# Designing a minibinder against a Saccharopolyspora anti-sigma factor antagonist

The target was an anti-sigma factor antagonist from Saccharopolyspora, or possibly one domain of it. The binding site lay mainly on its helices and took in an adjoining loop. The binder, a 72-residue miniprotein, faced this site with its second and third helices.

Target sequence: MSFIPAPRTERGTDDHAPGALRLRTTSPAPGVVVLETAGILDMNSATNFADAVRAHLSAATATAVLDLSGLSFLSTHGAVVLLEAAHRALMRGVHLVLLSQNRVVDRLLEMLDVADRFTYATTVEEAVGPAGATVLR

Starting binder sequence: SDKKIEIKKLIKELKENVKKVKNPEYKSFFLEIIKKLIKLLKEADENDEEDYKEIIELAKSLLDMIMRSINN

Predicted complex (target, then binder):
Amino acid sequence: MSFIPAPRTERGTDDHAPGALRLRTTSPAPGVVVLETAGILDMNSATNFADAVRAHLSAATATAVLDLSGLSFLSTHGAVVLLEAAHRALMRGVHLVLLSQNRVVDRLLEMLDVADRFTYATTVEEAVGPAGATVLR
Amino acid sequence: SDKKIEIKKLIKELKENVKKVKNPEYKSFFLEIIKKLIKLLKEADENDEEDYKEIIELAKSLLDMIMRSINN
């Protein structure tokens, strides 16, 4: 018996949530987790994102790749939640790689002067290569 | 300006509510970002409306995260 979507949103909300947040993890190498995101990361989906990060950083994770390329929308609130999740990973000694170029995230990291807490990559292969990822300024 | 006053009120709310956060990882993050918000306000150009808008949006987002953290 697979997942059955029982919950109903009210028809009166009148629109399909444009792409609910979807999360998928893969492990392309020992100690490496890639968290793929798709859809919308905002106030309403933030808890699911934070829980997913926590669940996948609790084991022998040495590197976490946050793949934001599938997001159709990222609010400022979603970017702050992402930053909080990254803060937790750093406190636990996990090396963080951002896979994607997202202007909301980049602006937030610049404003707060915390961009150097992340490594940046353009592909998963680059992110998990021998050096981890290319360091960008 | 009205935006600067709003930011000061938001920062006051942030400081009051962060004390209620129990989870130490969340609390340390919130305290750090509050400190950075205060620095952003001090350095903001009063004539740059976009700077103030970005600070307000960040502060409101942080406050919402704090309040959700307290209620859970």

Every structure here was predicted, and every binding outcome was computed from those structures rather than measured. Each round edited the running best, initially the starting design, and was compared with it.

## The two helices of the binding face

Round 1 combined E25K in helix 2 with E57R in helix 3. According to the structural model, the pair greatly decreased binding. Binder E25 had formed a salt bridge with target R92, while binder E57 had hydrogen-bonded to target T76 and rested against it. The variant could not be placed reliably on the target. A lysine facing R92 would plausibly be repelled, but either charge reversal could have been responsible.

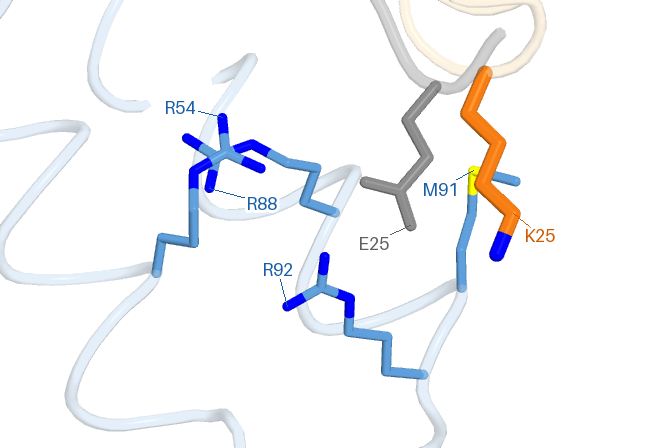
E25K laid onto the earlier design's pose near target R54, R88, M91 and R92, with the old side chain gray, the new one orange and target residues blue. Throughout, dashed lines are the polar contacts of just the one model drawn; a bond that most other predictions lack is treated as absent in the text.

Round 2 introduced S28A and L58F. With these in place, predicted binding was far weaker than for the running best. Alanine could not make the hydrogen bond from binder S28 to target H87, and phenylalanine added bulk where binder L58 had lain against target L108 and L112. No dependable binding arrangement emerged to show which mattered.

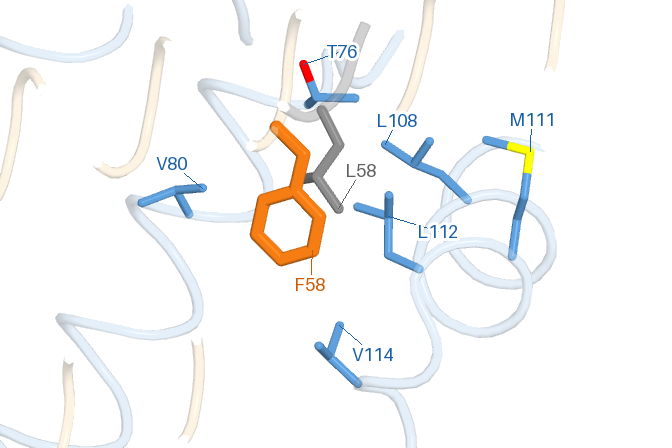
L58F among target T76, V80, L108, M111, L112 and V114.

Round 3 paired L40R with S61A. In the model, the binder appeared to bind much less tightly. Binder L40 had touched target M111, and binder S61 had sat against target H77. One edit put a charge at a nonpolar contact and the other removed a hydroxyl, but the complex was too uncertain to separate their effects.

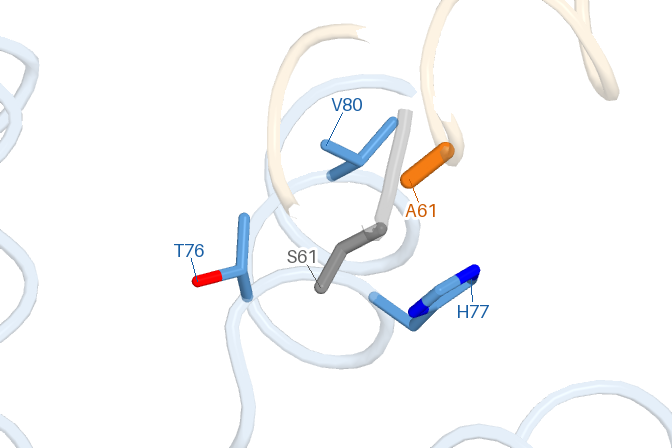
S61A beside target T76, H77 and V80.

Round 4 introduced K53Q and L58F, and the computed verdict was severe impairment. Binder K53 had no lasting contact with the target, and again the variant found no convincing position. Sharing L58F with round 2 suggested that the ring fitted the starting interface poorly, although it had not been tested alone.

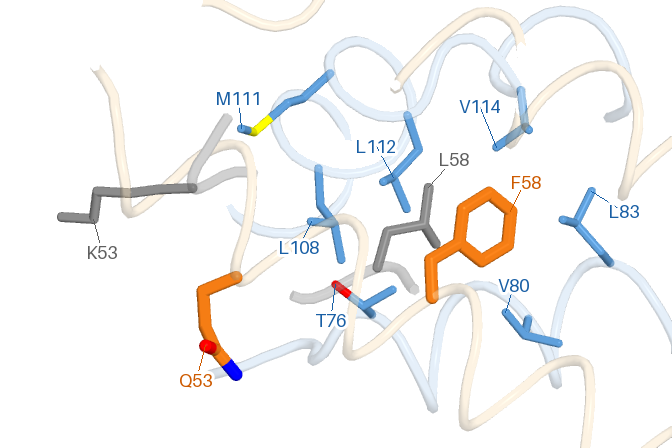
L58F and K53Q, shown with target T76, V80, L83, L108, M111, L112 and V114.

## The edge near target D113 and R117

In round 5, the single edit E32L sharply weakened predicted binding. Binder E32 had formed a salt bridge with target R117, which leucine could not supply. The variant's placement was unreliable, but a reasonable inference was that the acid helped hold helix 2 against this edge.

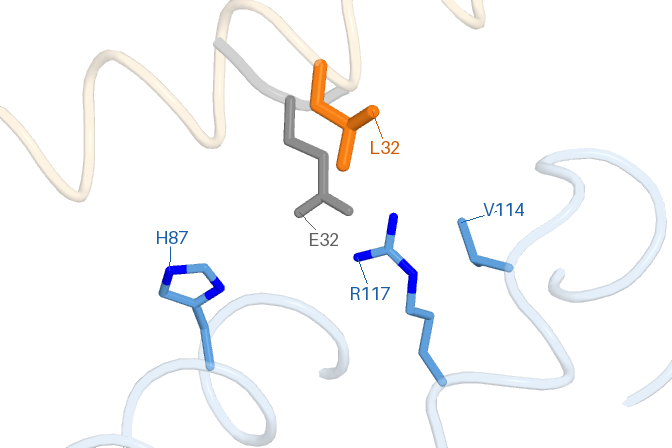
E32L near target H87, V114 and R117.

Round 6 swapped in E43K, and the design ended up a far weaker binder in the prediction. Binder E43 had made no consistent target contact, and the variant gave no trustworthy complex, so the contacts did not explain the loss. The starting design remained the running best.

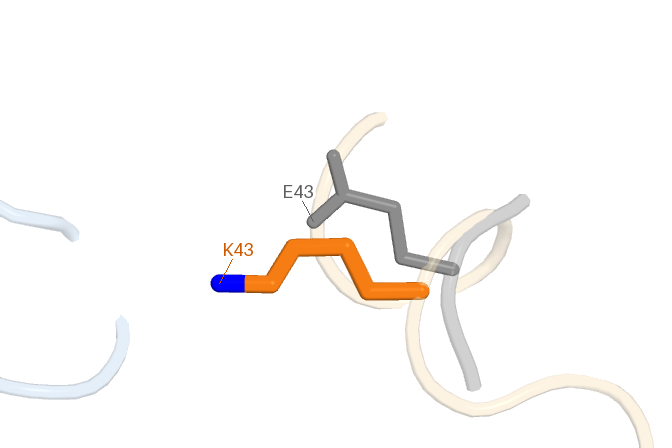
E43K laid onto the earlier design's pose, with no target residue close enough to be drawn.

Round 7 combined K36L in helix 2 with E54L in helix 3. According to the structural model, they increased binding. Binder K36 had touched target L112 and V114 and hydrogen-bonded to the L112 backbone, but its charge lay close to that of target R117. L36 kept the V114 contact without that repulsion. Binder E54 had touched target M111 and formed a salt bridge with target R107, whereas L54 lay against both M111 and L112.

The surroundings shifted too. Binder I33 met target L83, binder K39 paired with target D113, and binder L40 moved from M111 to L112. Binder Y26 lost contact with target E84, and binder E57 lost a hydrogen bond to target T76. Covering a hydrophobic patch with leucines probably outweighed the lost polar bonds, though neither edit could be credited alone. Both were carried forward.

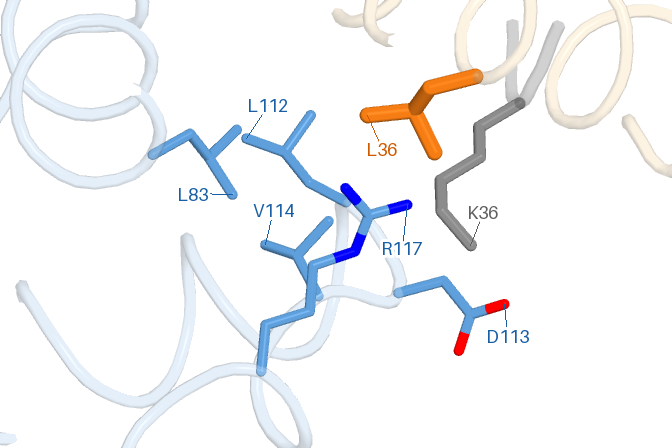
K36L beside target L83, L112, D113, V114 and R117.

Round 8 tried E43K on this new background. With it in place, predicted binding was stronger than for the running best. Binder E43 now lay near target D113, acid facing acid, and lysine turned that repulsion into a salt bridge. The contrast with round 6 suggested that the positive charge helped only once the interface had brought a partner within reach. K43 was kept.

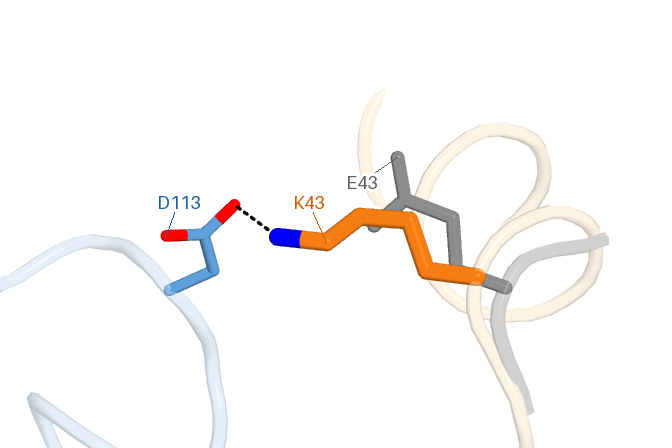
E43K beside target D113.

## The hydrophobic center and its borders

Round 9 introduced L40M and R68F. In the model, the binder appeared to bind far less tightly. Binder M40 touched target L112, as the leucine had. At the other side of the site, binder R68 had grazed target M43 and T47, and F68 settled against T47. Binder L58 gained contact with L112, but the salt bridge from binder K39 to target D113 disappeared. These modest changes did not readily explain so large a loss.

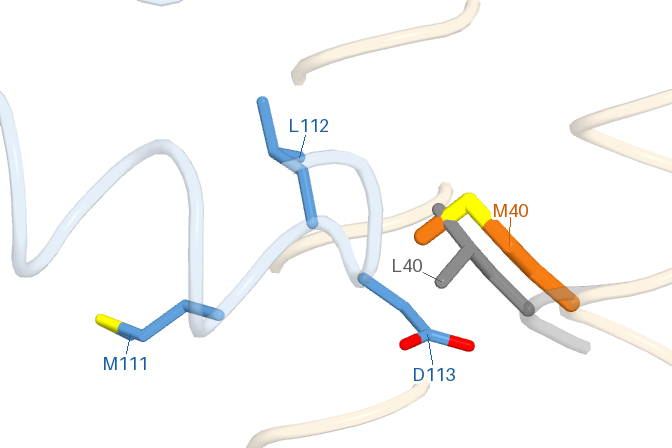
L40M near target M111, L112 and D113.

Round 10 introduced F29H alone, and the computed verdict was severe impairment. Binder F29 had nestled among target V80, L83, E84 and H87. Histidine kept those neighbors and added a hydrogen bond to the V80 backbone, so lost contacts were not the explanation. Holding a polar ring against V80 and L83 may have cost more in displaced water than the new bond repaid.

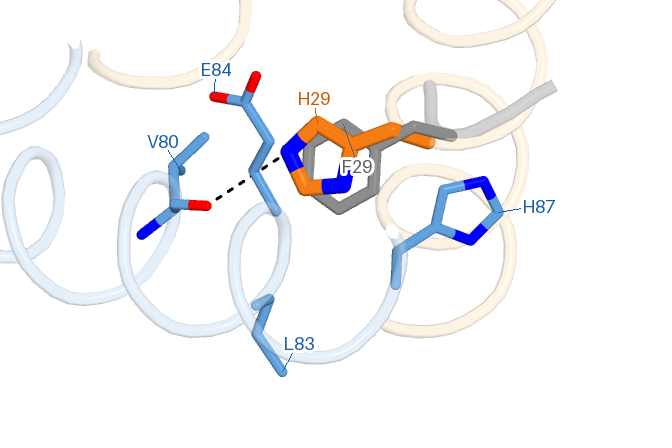
F29H among target V80, L83, E84 and H87.

In round 11, L54K and D64M together greatly weakened predicted binding. Binder K54 lay against target L108 and M111 instead of M111 and L112, putting a charge on a nonpolar surface. Binder M64 had no steady partner to replace the hydrogen bond from D64 to target H77. Nearby, binder S61 lost its hold on target T76, and binder E57 bonded to T76 through its side chain in place of a backbone bond. Either edit could have unsettled helix 3.

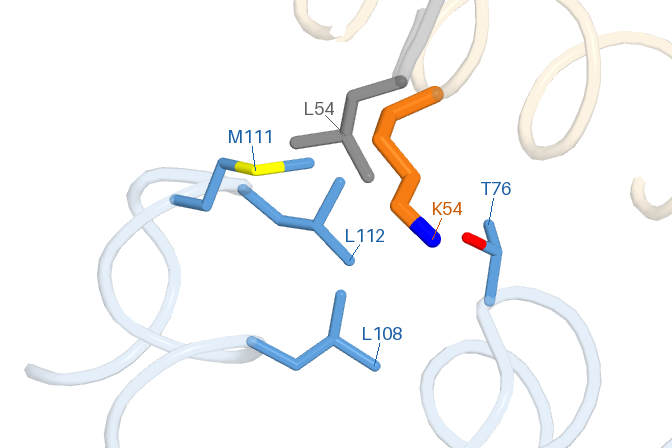
L54K near target T76, L108, M111 and L112.

Round 12 swapped in Y26L and L54Q, and the design ended up a much weaker binder in the prediction. Binder Y26 had hydrogen-bonded to target R54, whereas leucine only brushed target E84 and R88. Binder Q54 kept the M111 contact and bonded to target T76, but left L112. Binder L40 also left L112, and binder E57 and S61 lost their hydrogen bonds to T76. Taken with rounds 7 and 11, this suggested that binder position 54 preferred a hydrophobic side chain, though it always changed alongside another residue.

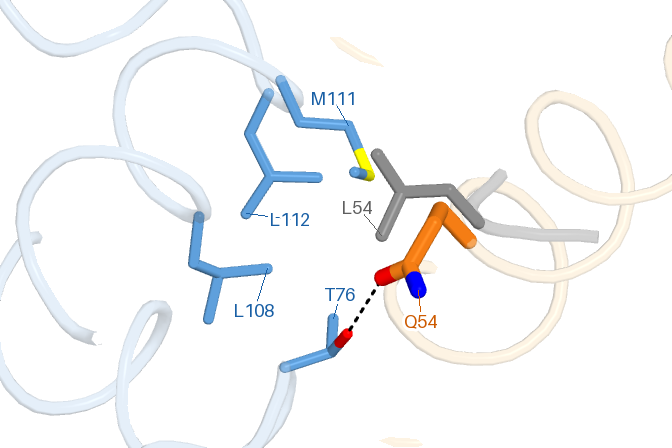
L54Q near target T76, L108, M111 and L112.

Round 13 combined L40R and L58F. According to the structural model, the pair increased binding. Binder R40 kept the contact with target L112 and added a hydrogen bond to the backbone of target M111, a job suited to arginine's long stalk and polar tip. Binder L58 had by then been resting on target T76, while the larger F58 reached target V80, L83 and L112. Binder M65 gained contact with target V81, binder L36 shifted from target V114 to R117, and the salt bridge from binder K39 to target D113 was lost.

Both edits had appeared in unsuccessful pairs on the starting design. The revised interface may have accommodated them better, although their partner edits also differed. Both were carried forward.

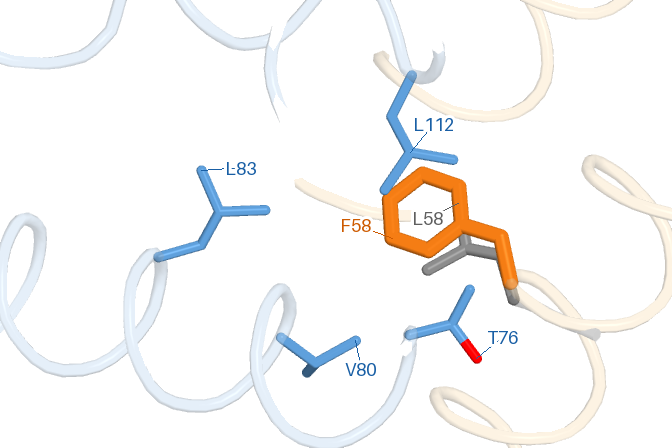
L58F among target T76, V80, L83 and L112.

## The rim along helix 2

Round 14 introduced E25N and F29N. With these in place, predicted binding was about the same as for the running best. Binder E25 had touched target M91 and paired with target R92, but N25 scarcely reached R92. Binder N29 left target V80 and L83, stayed against E84 and H87, and hydrogen-bonded to H87. Binder Y26, E32 and I33 gained contacts with target R54, H87 and E84 respectively, while Y26 lost its bond to target R88 and binder M65 left V81.

Unlike histidine in round 10, asparagine kept clear of the nonpolar residues, and F58, now covering them, may have made F29 less necessary. The edits were not kept.

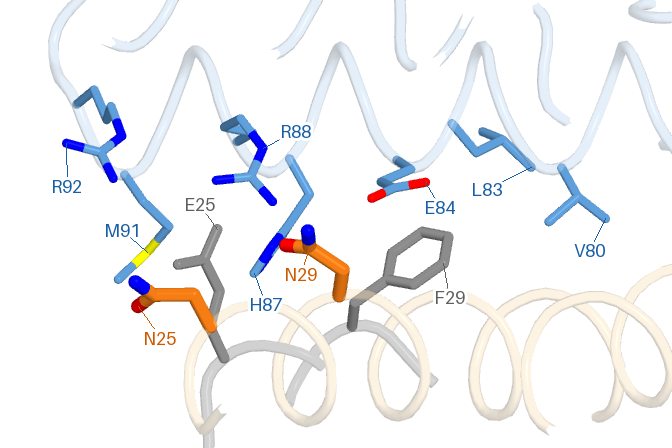
F29N and E25N near target V80, L83, E84, H87, R88, M91 and R92.

Round 15 paired E25D with R40M. In the model, the binder appeared to bind less tightly. The shorter binder D25 lost target M91 and R92 and only skimmed H87. Binder M40 still touched target L112 but lost the hydrogen bond to the M111 backbone, while binder L36 regained target V114. Since round 14 had tolerated losing the R92 salt bridge, R40M seemed the likelier cause, though it was not isolated.

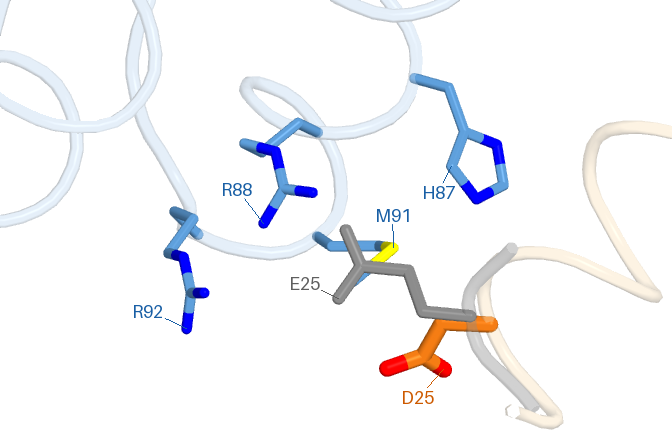
E25D near target H87, R88, M91 and R92.

Round 16 introduced L36Q and D64S, and the computed verdict was essentially no change. Binder Q36 kept the contact with target R117, touched V114, and hydrogen-bonded to R117 and the D113 backbone. Binder E32 also settled against R117. Meanwhile, binder D64's bond to target H77 dwindled to a faint contact from serine, and binder S61 lost a hydrogen bond to H77. Gains and losses may have cancelled, and the running best stayed as it was.

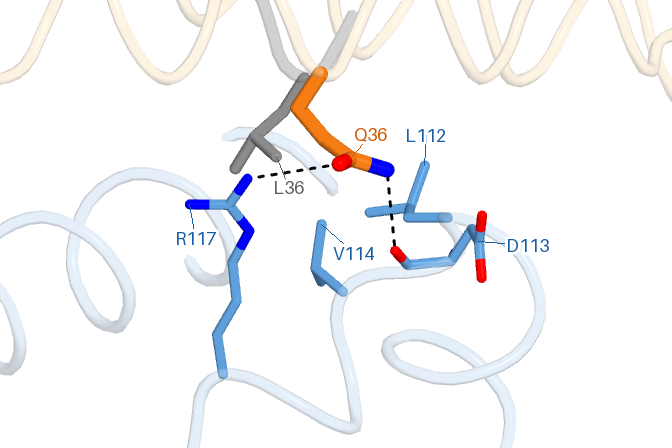
L36Q beside target L112, D113, V114 and R117.

In round 17, Y26E left predicted binding about unchanged. Binder Y26 had hydrogen-bonded to target R88, whereas glutamate lost that bond and sat near the like charge of target E84. That neither change mattered much suggested a forgiving rim position. The edit was not kept.

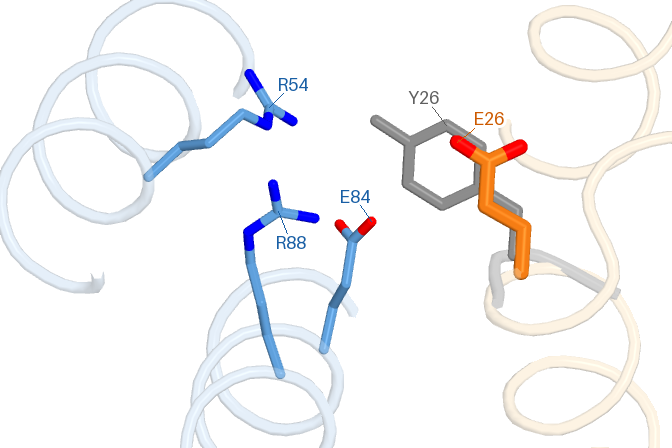
Y26E near target R54, E84 and R88.

## The interface as a whole

The best design overall came from round 13 and carried K36L, L40R, E43K, L54 in place of E54, and L58F. It was predicted to bind far better than the starting design, with a confidently modelled interface.

Final binder sequence: SDKKIEIKKLIKELKENVKKVKNPEYKSFFLEIIKLLIKRLKKADENDEEDYKLIIEFAKSLLDMIMRSINN

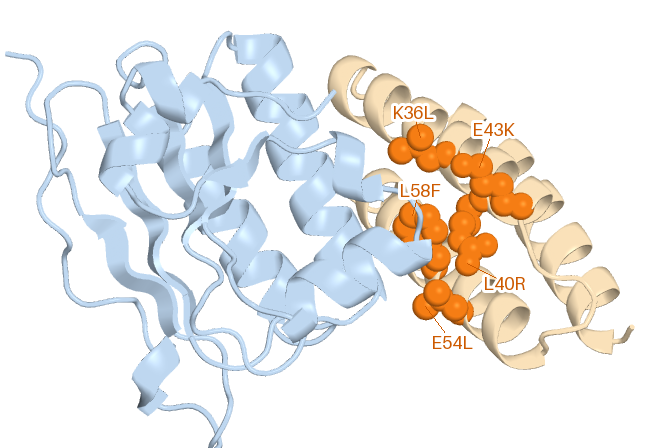
The final complex, with the target pale blue, the binder pale orange and side chains that differ from the start as orange spheres.

The predictions favored hydrophobic cover for target V80, V81, L83, M111 and L112, supplied by binder F29, I33, L54, F58 and M65. Around that center they favored matched polar partners: an acid at binder position 32 for target R117, a lysine at 43 once target D113 was within reach, and an arginine at 40, introduced together with F58, for the target M111 backbone. Binder E57, S61 and D64 provided hydrogen bonds to target T76 and H77, although their individual worth was not established.

Binder position 36, beside target R117, suited an uncharged leucine or glutamine. Positions 25 and 26 tolerated some substitutions, and position 29 accepted asparagine alongside E25N once F58 was present. The predictions argued against leucine at 32, histidine at 29 and, less directly, polar side chains at 54 or methionine at 40. They also favored judging each edit in its current surroundings, since E43K was computed to harm one design and help its successor.